User: The site on this bacterial BrnT family toxin mixes aromatic and aliphatic side chains with threonine hydroxyls and exposed strand backbone. A binder has to cover the nonpolar surface while paying for any polar groups it takes away from water. How does this nanobody manage?

Target: MEFEWSEEMRLSTLEVRGIDFVDMQDLFDGRLVLTYDSPRGAEQRWITIGKIDGKFYAVVWTVRIDRIRIISARRARHGEEGRYRMLYD

Starting nanobody: QVQLVESGGALVQPGGSLRLSCAASGFTSGLDLMSWYRQAPGKEREWVAAIYLSNDDTSYEDSVKGRFTISRDDARNTVYLQMNSLKPEDTAVYYCARFVVTERINAFYWGQGTQVTVSS

Here is the predicted structure of the unmutated complex.
């Protein structure tokens, strides 16, 4: 499975938030996550909450036939982290 | 556990036909995208065809368009690759792949592969 993104958005997110889309690929390796529908018009999108190296992140993404497109990434909010822990801890 | 089991690989002559099967077990909900990939000796693995199980949308790599057809049998949770007009260039190990998205899992799974050999 291949990943894609806007390189401009990746660099901006890395500069502003210290989060690299490259690292967010780990949320798609089969680890336990929380994924919600996040539709935008006709495009189906998802938001995924998961843990990488002890920290929680939220990633907005969509799927193309041959790849996953990462749209945005941020640190998870307190409530999002809490829900993850309630389900899995 | 999610498992993918490919079958149907064989030795065939140029111009022949072959049907590959990929039986899936385990997870069955959420987004489910089934794909075929292939890898010839000394080459990188390349995508061949895909089908979204929600709506039967399909897509094909240009070199197989018109010759290969991906299809599915919902009742058996099985995806097929019908390969017609086979060429020596189609010789490869063919892999079934599945991308599964549920509330709790985003994961890409691979089968073990099945060998297709096209030669005189």
């Amino acid at each position: 499975m291949e990943f894609e993104w806007s390189e401009e958005m990746r660099l901006s997110t890395l500069e502003v938030r210290g989060i690299d889309f490259v690292d967010m690929q780990d949320l798609f390796d089969g680890r336990l996550v929380l994924t919600y529908d996040s539709p935008r018009g006709a495009e189906q999108r998802w938001i995924t909450i998961g843990k990488i190296d002890g920290k929680f992140y939220a990633v907005v993404w969509t799927v193309r036939i041959d790849r996953i497109r990462i749209i945005s990434a941020r640190r998870a909010r307190h409530g999002e982290e809490g829900r993850y822990r309630m389900l899995y801890d | 556990q999610v498992q993918l089991v490919e079958s149907g690989g064989a030795l065939v002559q140029p111009g022949g036909s072959l049907r590959l099967s990929c039986a899936a077990s385990g997870f069955t909900s959420g987004l489910d995208l089934m794909s075929w990939y292939r890898q010839a000796p000394g080459k990188e693995r390349e995508w061949v065809a895909a089908i979204y199980l929600s709506n039967d949308d399909t897509s094909y790599e240009d070199s197989v368009k018109g010759r290969f057809t991906i299809s599915r049998d919902d009742a058996r949770n099985t995806v097929y690759l019908q390969m017609n007009s086979l060429k020596p260039e189609d010789t490869a190990v063919y892999y079934c792949a599945r991308f599964v998205v549920t509330e709790r899992i985003n994961a890409f799974y691979w089968g073990q592969g099945t060998q297709v050999t096209v030669s005189s």

Reply: All structures and outcomes here are computed predictions, untested by experiment. The binder's CDR3 loop makes most of the contacts. Its Phe99 lies against target Met1, Phe28, Trp61, Val63 and Ile68, and its backbone hydrogen-bonds to that of target Val33 and Thr35.

User: What does mutating binder asparagine 106 to glutamine do?

Reply: Predicted affinity is lower. In CDR3, Asn106 touches target Phe28 and hydrogen-bonds to Thr35 and Thr48. An extra methylene may misplace the amide, though the variant has no reliable pose to confirm this.

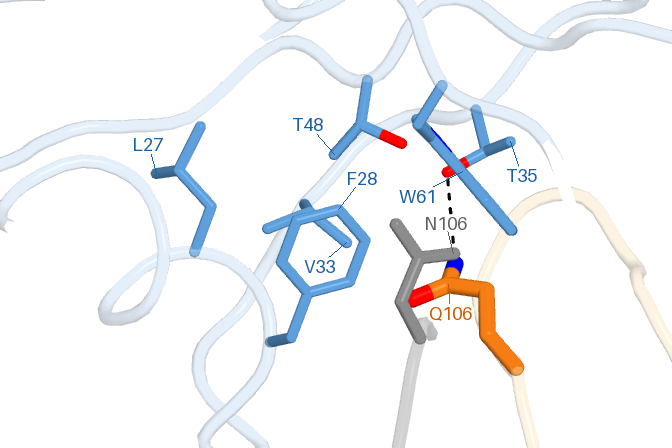
Asparagine 106 to glutamine near target Phe28, Thr35 and Thr48, with the old side chain gray, the new one orange and target residues blue. Dashes in these pictures mark polar contacts in a single prediction; the description keeps to bonds found in a majority of the models.

User: And tyrosine 52 to serine, in CDR2?

Reply: This is predicted to weaken binding. Tyr52 only grazes target Val63 and Ile65, so its contacts do little to explain the loss.

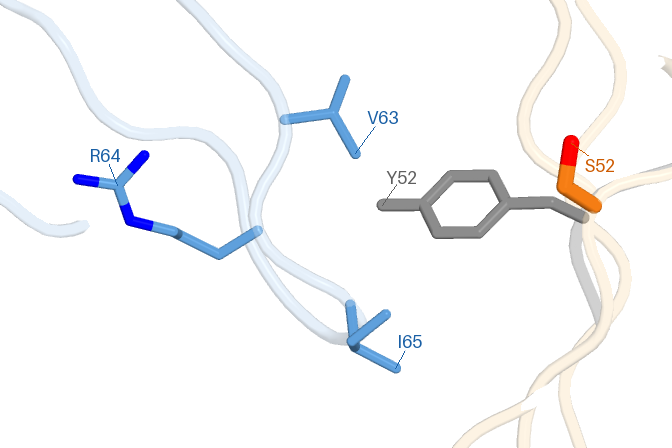
Tyrosine 52 to serine beside target Val63, Arg64 and Ile65.

User: What about asparagine 106 to isoleucine?

Reply: Predicted binding is improved, and this variant becomes the parent sequence, the basis for further mutations. Ile106 gives up the hydrogen bonds but keeps target Phe28 and adds Trp61, suggesting that hydrocarbon suits this aromatic patch. Other contacts shift too: binder Val101 gains target Trp46, while binder Arg104 loses its backbone bond to target Val33.

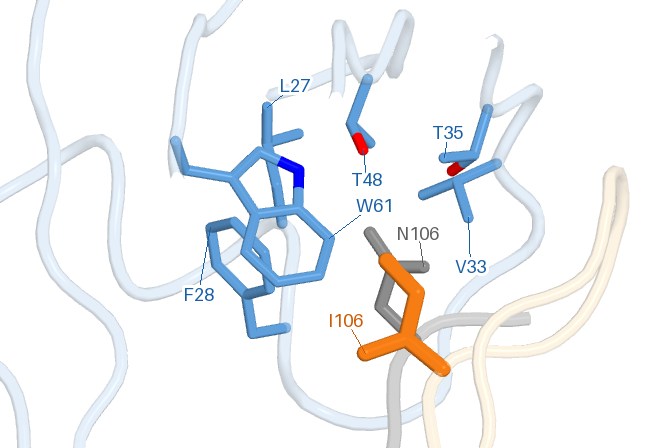
Asparagine 106 to isoleucine near target Phe28 and Trp61.

User: Valine 101 to tyrosine, in CDR3?

Reply: Predicted affinity is much lower. Val101 rests against target Trp46 and Trp61, where a phenol ring probably lacks room.

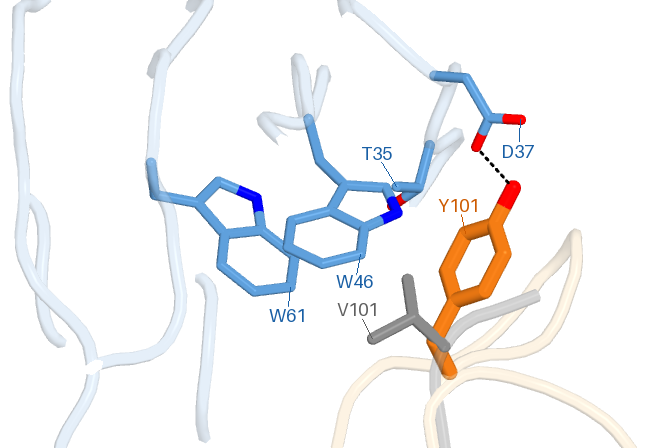
Valine 101 to tyrosine beside target Trp46 and Trp61.

User: How does glutamate 103 to asparagine fare?

Reply: It is expected to reduce affinity. Glu103, in CDR3, lies against target Leu34 and bonds backbone to backbone with Thr35. Asparagine could make that bond too, so the cost may lie in its shorter reach.

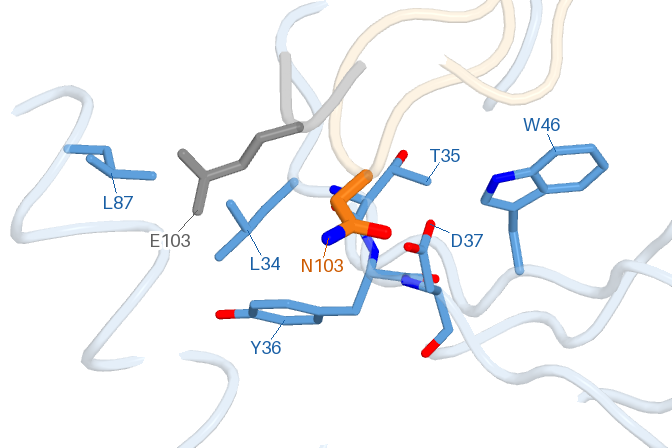
Glutamate 103 to asparagine, laid onto the earlier pose, near target Leu34 and Thr35.

User: And valine 101 to phenylalanine?

Reply: Predicted binding is far weaker. With tyrosine faring similarly, the likely obstacle beside target Trp46 and Trp61 is the ring's bulk rather than the hydroxyl.

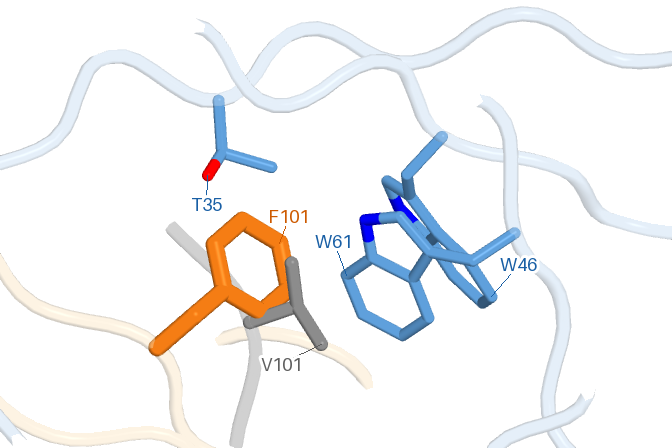
Valine 101 to phenylalanine near target Thr35, Trp46 and Trp61.

User: What if leucine 33 to isoleucine, valine 101 to tyrosine, glutamate 103 to threonine and arginine 104 to valine come together?

Reply: Predicted binding is greatly reduced. In the parent sequence, Leu33 of CDR1 brushes target Val63 and Ile65, and Arg104 of CDR3 meets target Leu87 and Tyr88. The new contacts are uncertain, but binder Tyr101, already costly alone, could account for the loss.

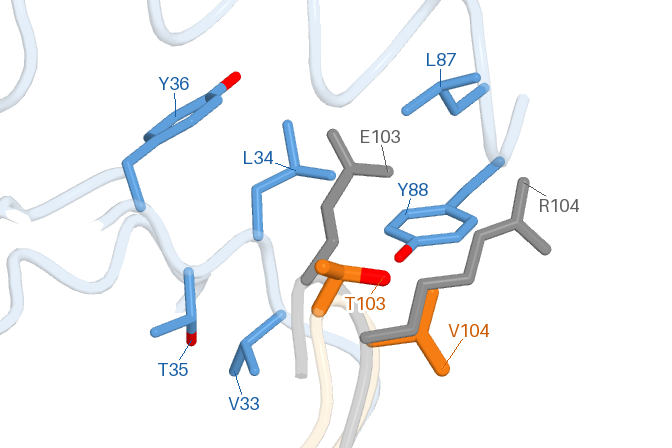
Glutamate 103 to threonine and arginine 104 to valine near target Leu34, Leu87 and Tyr88.

User: How about threonine 28 to isoleucine, methionine 34 to isoleucine, arginine 104 to phenylalanine and isoleucine 106 to leucine?

Reply: Predicted affinity is higher, and all four enter the parent sequence. Leu106 keeps target Phe28 and Trp61 and adds Val33 and Thr48. Phe104 lies on target Leu34, whereas arginine reaches Leu87 and Tyr88. Binder positions 28 and 34, in CDR1, make no lasting contact before or after. Closer nonpolar packing is a plausible cause, but no single mutation can take the credit.

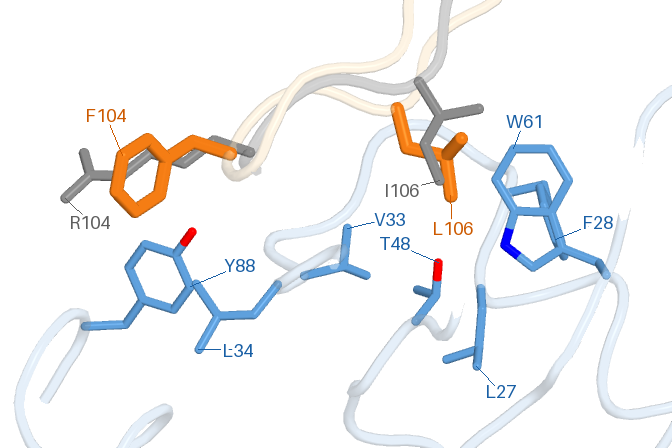
Isoleucine 106 to leucine and arginine 104 to phenylalanine among target Phe28, Val33, Leu34 and Trp61.

User: Leucine 31 to isoleucine, tyrosine 52 to phenylalanine, phenylalanine 104 to arginine and leucine 106 to valine?

Reply: The set is predicted to weaken binding sharply. It alters Leu31 of CDR1, which touches target Trp46, removes the ring lying on target Leu34 and shortens the side chain facing target Phe28. Lost packing is possible, but the variant's placement is unresolved.

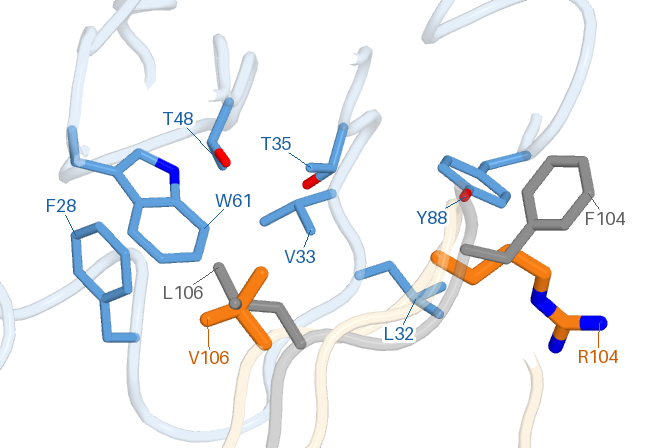
Leucine 106 to valine and phenylalanine 104 to arginine near target Phe28, Trp61 and Tyr88.

User: What happens with serine 54 to aspartate, phenylalanine 99 to leucine and glutamate 103 to valine?

Reply: Predicted affinity is far lower. Leu99 holds target Met1 and Val63 but loses Trp61 and Ile68. In the current parent sequence, Glu103 touches target Tyr36 and forms a salt bridge with Arg83; valine retains only the backbone bond to target Thr35. Either loss could matter. Binder position 54, in CDR2, makes no stable contact either way.

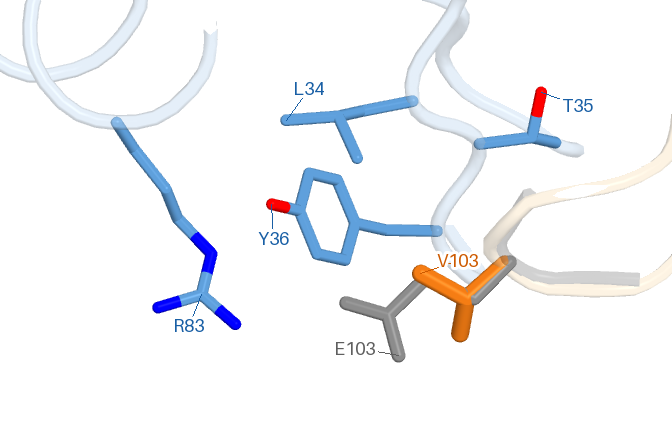
Glutamate 103 to valine near target Thr35, Tyr36 and Arg83.

User: And leucine 33 to valine, valine 101 to leucine and glutamate 103 to tyrosine?

Reply: Predicted binding is much weaker, and the nanobody sits differently. Leu101 leaves target Trp46 and Trp61 and only skims Thr35, Tyr103 moves to target Gly30 and Leu32, and binder Val33 grazes target Gln44. Which mutation drives the shift is unclear.

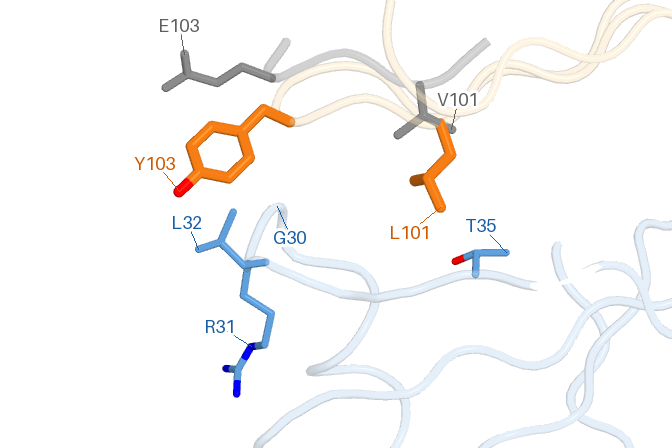
Glutamate 103 to tyrosine and valine 101 to leucine, with the old binder laid onto the new pose, near target Gly30, Leu32 and Thr35.

User: Leucine 31 to aspartate, valine 101 to leucine, glutamate 103 to aspartate and phenylalanine 108 to leucine?

Reply: These are expected to reduce affinity greatly. No dependable pose emerges, but Asp31 would put a charge against target Trp46, and Leu108 removes a CDR3 ring from target Met1. Their effects cannot be separated from the other two.

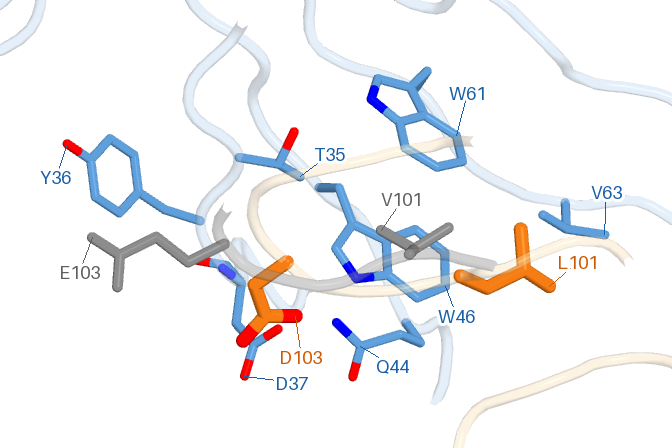
Glutamate 103 to aspartate and valine 101 to leucine, laid onto the earlier pose, near target Tyr36, Trp46 and Trp61.

User: What of phenylalanine 99 to valine, threonine 102 to histidine and leucine 106 to tryptophan?

Reply: Predicted binding is strongly reduced. Valine may underfill the space by target Trp61 and Ile68, while tryptophan may crowd target Phe28. Binder Thr102 has only a glancing contact with target Thr35 to lose.

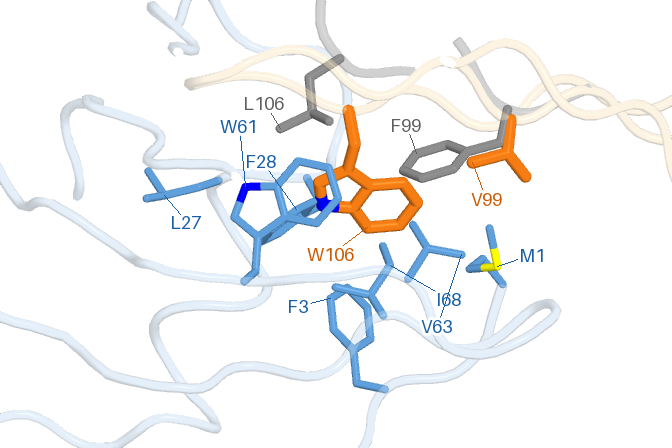
Leucine 106 to tryptophan and phenylalanine 99 to valine, laid onto the earlier pose, near target Phe28, Trp61 and Ile68.

User: Alanine 50 to arginine, in CDR2?

Reply: Predicted affinity is much lower. Ala50 has no persistent target contact, so lost contacts cannot explain this. A long, charged side chain may simply not fit.

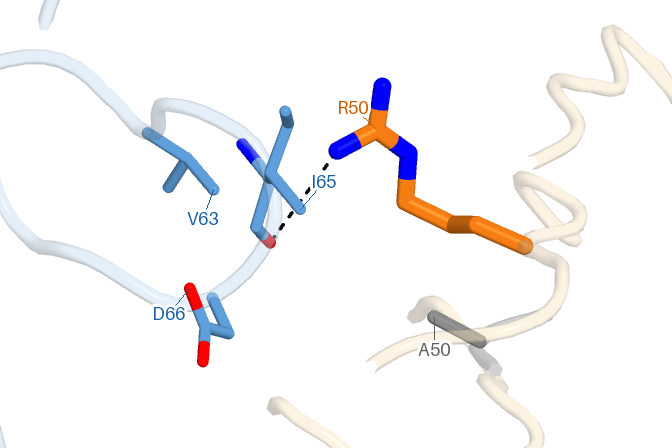
Alanine 50 to arginine near target Val63, Ile65 and Asp66.

User: And phenylalanine 108 to methionine?

Reply: Predicted binding is essentially unchanged. Both side chains rest on target Met1, suggesting that this contact needs no ring. The parent sequence keeps Phe108.

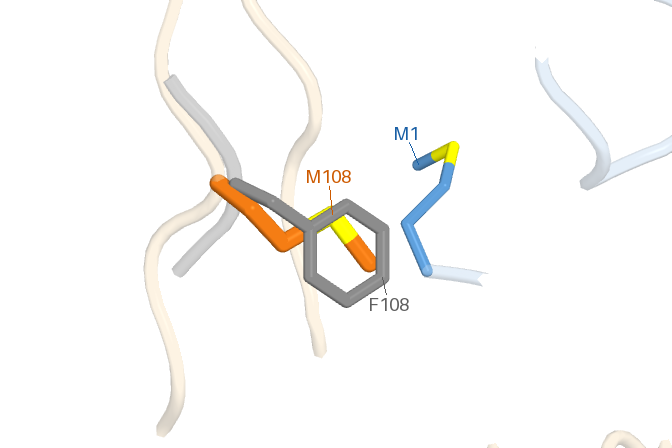
Phenylalanine 108 to methionine beside target Met1.

User: How do phenylalanine 99 to methionine, glutamate 103 to tryptophan and phenylalanine 108 to tyrosine fare?

Reply: Together they are predicted to weaken binding substantially. They remove the ring that meets target Trp61 and the charge paired with target Arg83, and add a hydroxyl near target Met1. Without a trustworthy pose, the cause stays open.

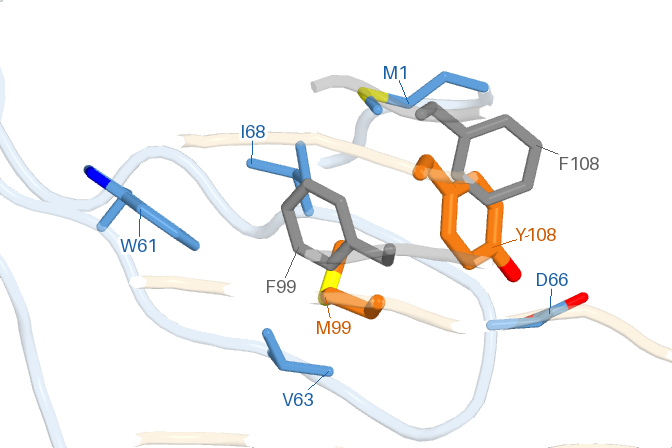
Phenylalanine 99 to methionine and phenylalanine 108 to tyrosine near target Met1, Trp61 and Ile68.

User: Serine 59 to phenylalanine, valine 101 to leucine and glutamate 103 to aspartate?

Reply: Predicted binding is far weaker. Ser59, in CDR2, only brushes target Ile65, whereas Val101 nestles among target Thr35, Trp46 and Trp61. Leucine may be too large there, though no variant isolates it.

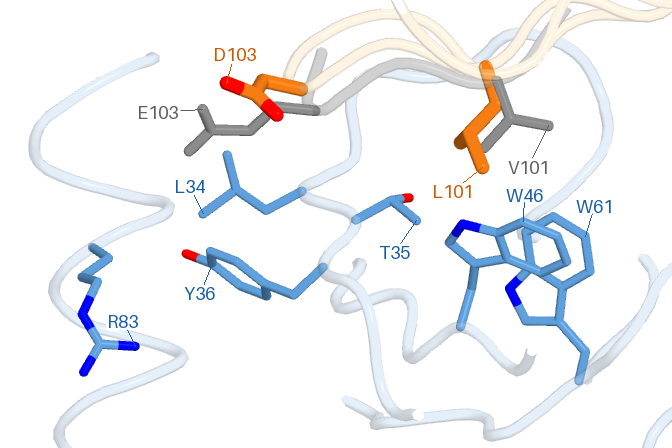
Valine 101 to leucine and glutamate 103 to aspartate near target Trp46, Trp61 and Arg83.

User: What about glutamate 103 to aspartate alone?

Reply: Predicted affinity is much lower. Aspartate keeps the charge but is a methylene shorter, probably too short to cover target Tyr36 and reach Arg83. This could also account for the losses in the combinations containing it.

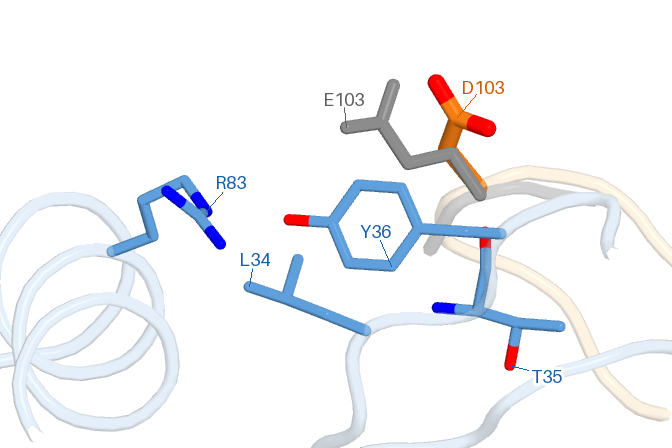
Glutamate 103 to aspartate near target Tyr36 and Arg83.

User: And serine 54 to aspartate, aspartate 56 to glycine and glutamate 103 to phenylalanine?

Reply: This variant is expected to enhance affinity, and all three mutations are kept. Phe103 forfeits the salt bridge but preserves the backbone bond to target Thr35 and lies against Leu34, Tyr36, Arg83 and Leu87. Binder Phe104 also gains target Tyr88. Broader packing may outweigh the lost charge pair, although the two CDR2 mutations could contribute without any steady target contact.

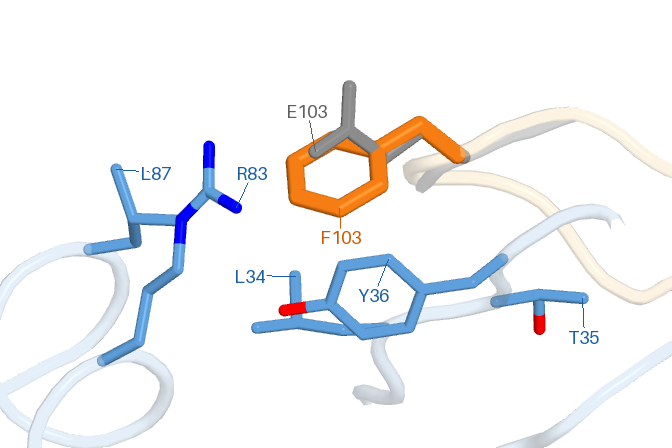
Glutamate 103 to phenylalanine among target Leu34, Tyr36, Arg83 and Leu87.

User: Which design is best overall, and what does this target want?

Reply: That last variant is best, with predicted binding far stronger than at the start, though its modelled interface carries only moderate confidence.

Final nanobody: QVQLVESGGALVQPGGSLRLSCAASGFISGLDLISWYRQAPGKEREWVAAIYLDNGDTSYEDSVKGRFTISRDDARNTVYLQMNSLKPEDTAVYYCARFVVTFFILAFYWGQGTQVTVSS

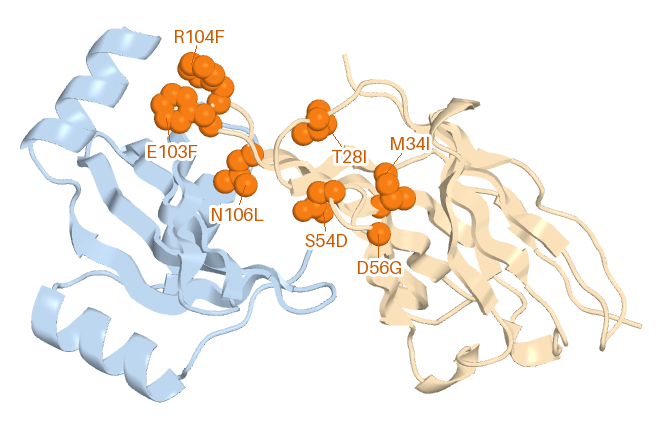
The final complex, with the target pale blue, the binder pale orange and side chains that differ from the start as orange spheres.

The predictions favor a largely nonpolar CDR3 with closely matched side-chain sizes. That means phenylalanine at 99 against target Trp61, Val63 and Ile68, a compact valine at 101 by target Trp46 and Trp61, and leucine or isoleucine at 106 against target Phe28. Phenylalanines at 103 and 104 cover the surface around target Leu34 while the backbone bond to Thr35 persists, though their support comes only from combined mutations. At 108, phenylalanine or methionine serves. Outside CDR3, binder Leu31 covers target Trp46, and framework Trp47 meets target Ile65 and Asp66.

The predictions disfavor rings at binder position 101, short polar side chains at 103, amides at 106, arginine at 50 and serine at 52. Replacing Phe99, or putting valine or tryptophan at 106, also looks risky, but those mutations appear only alongside others.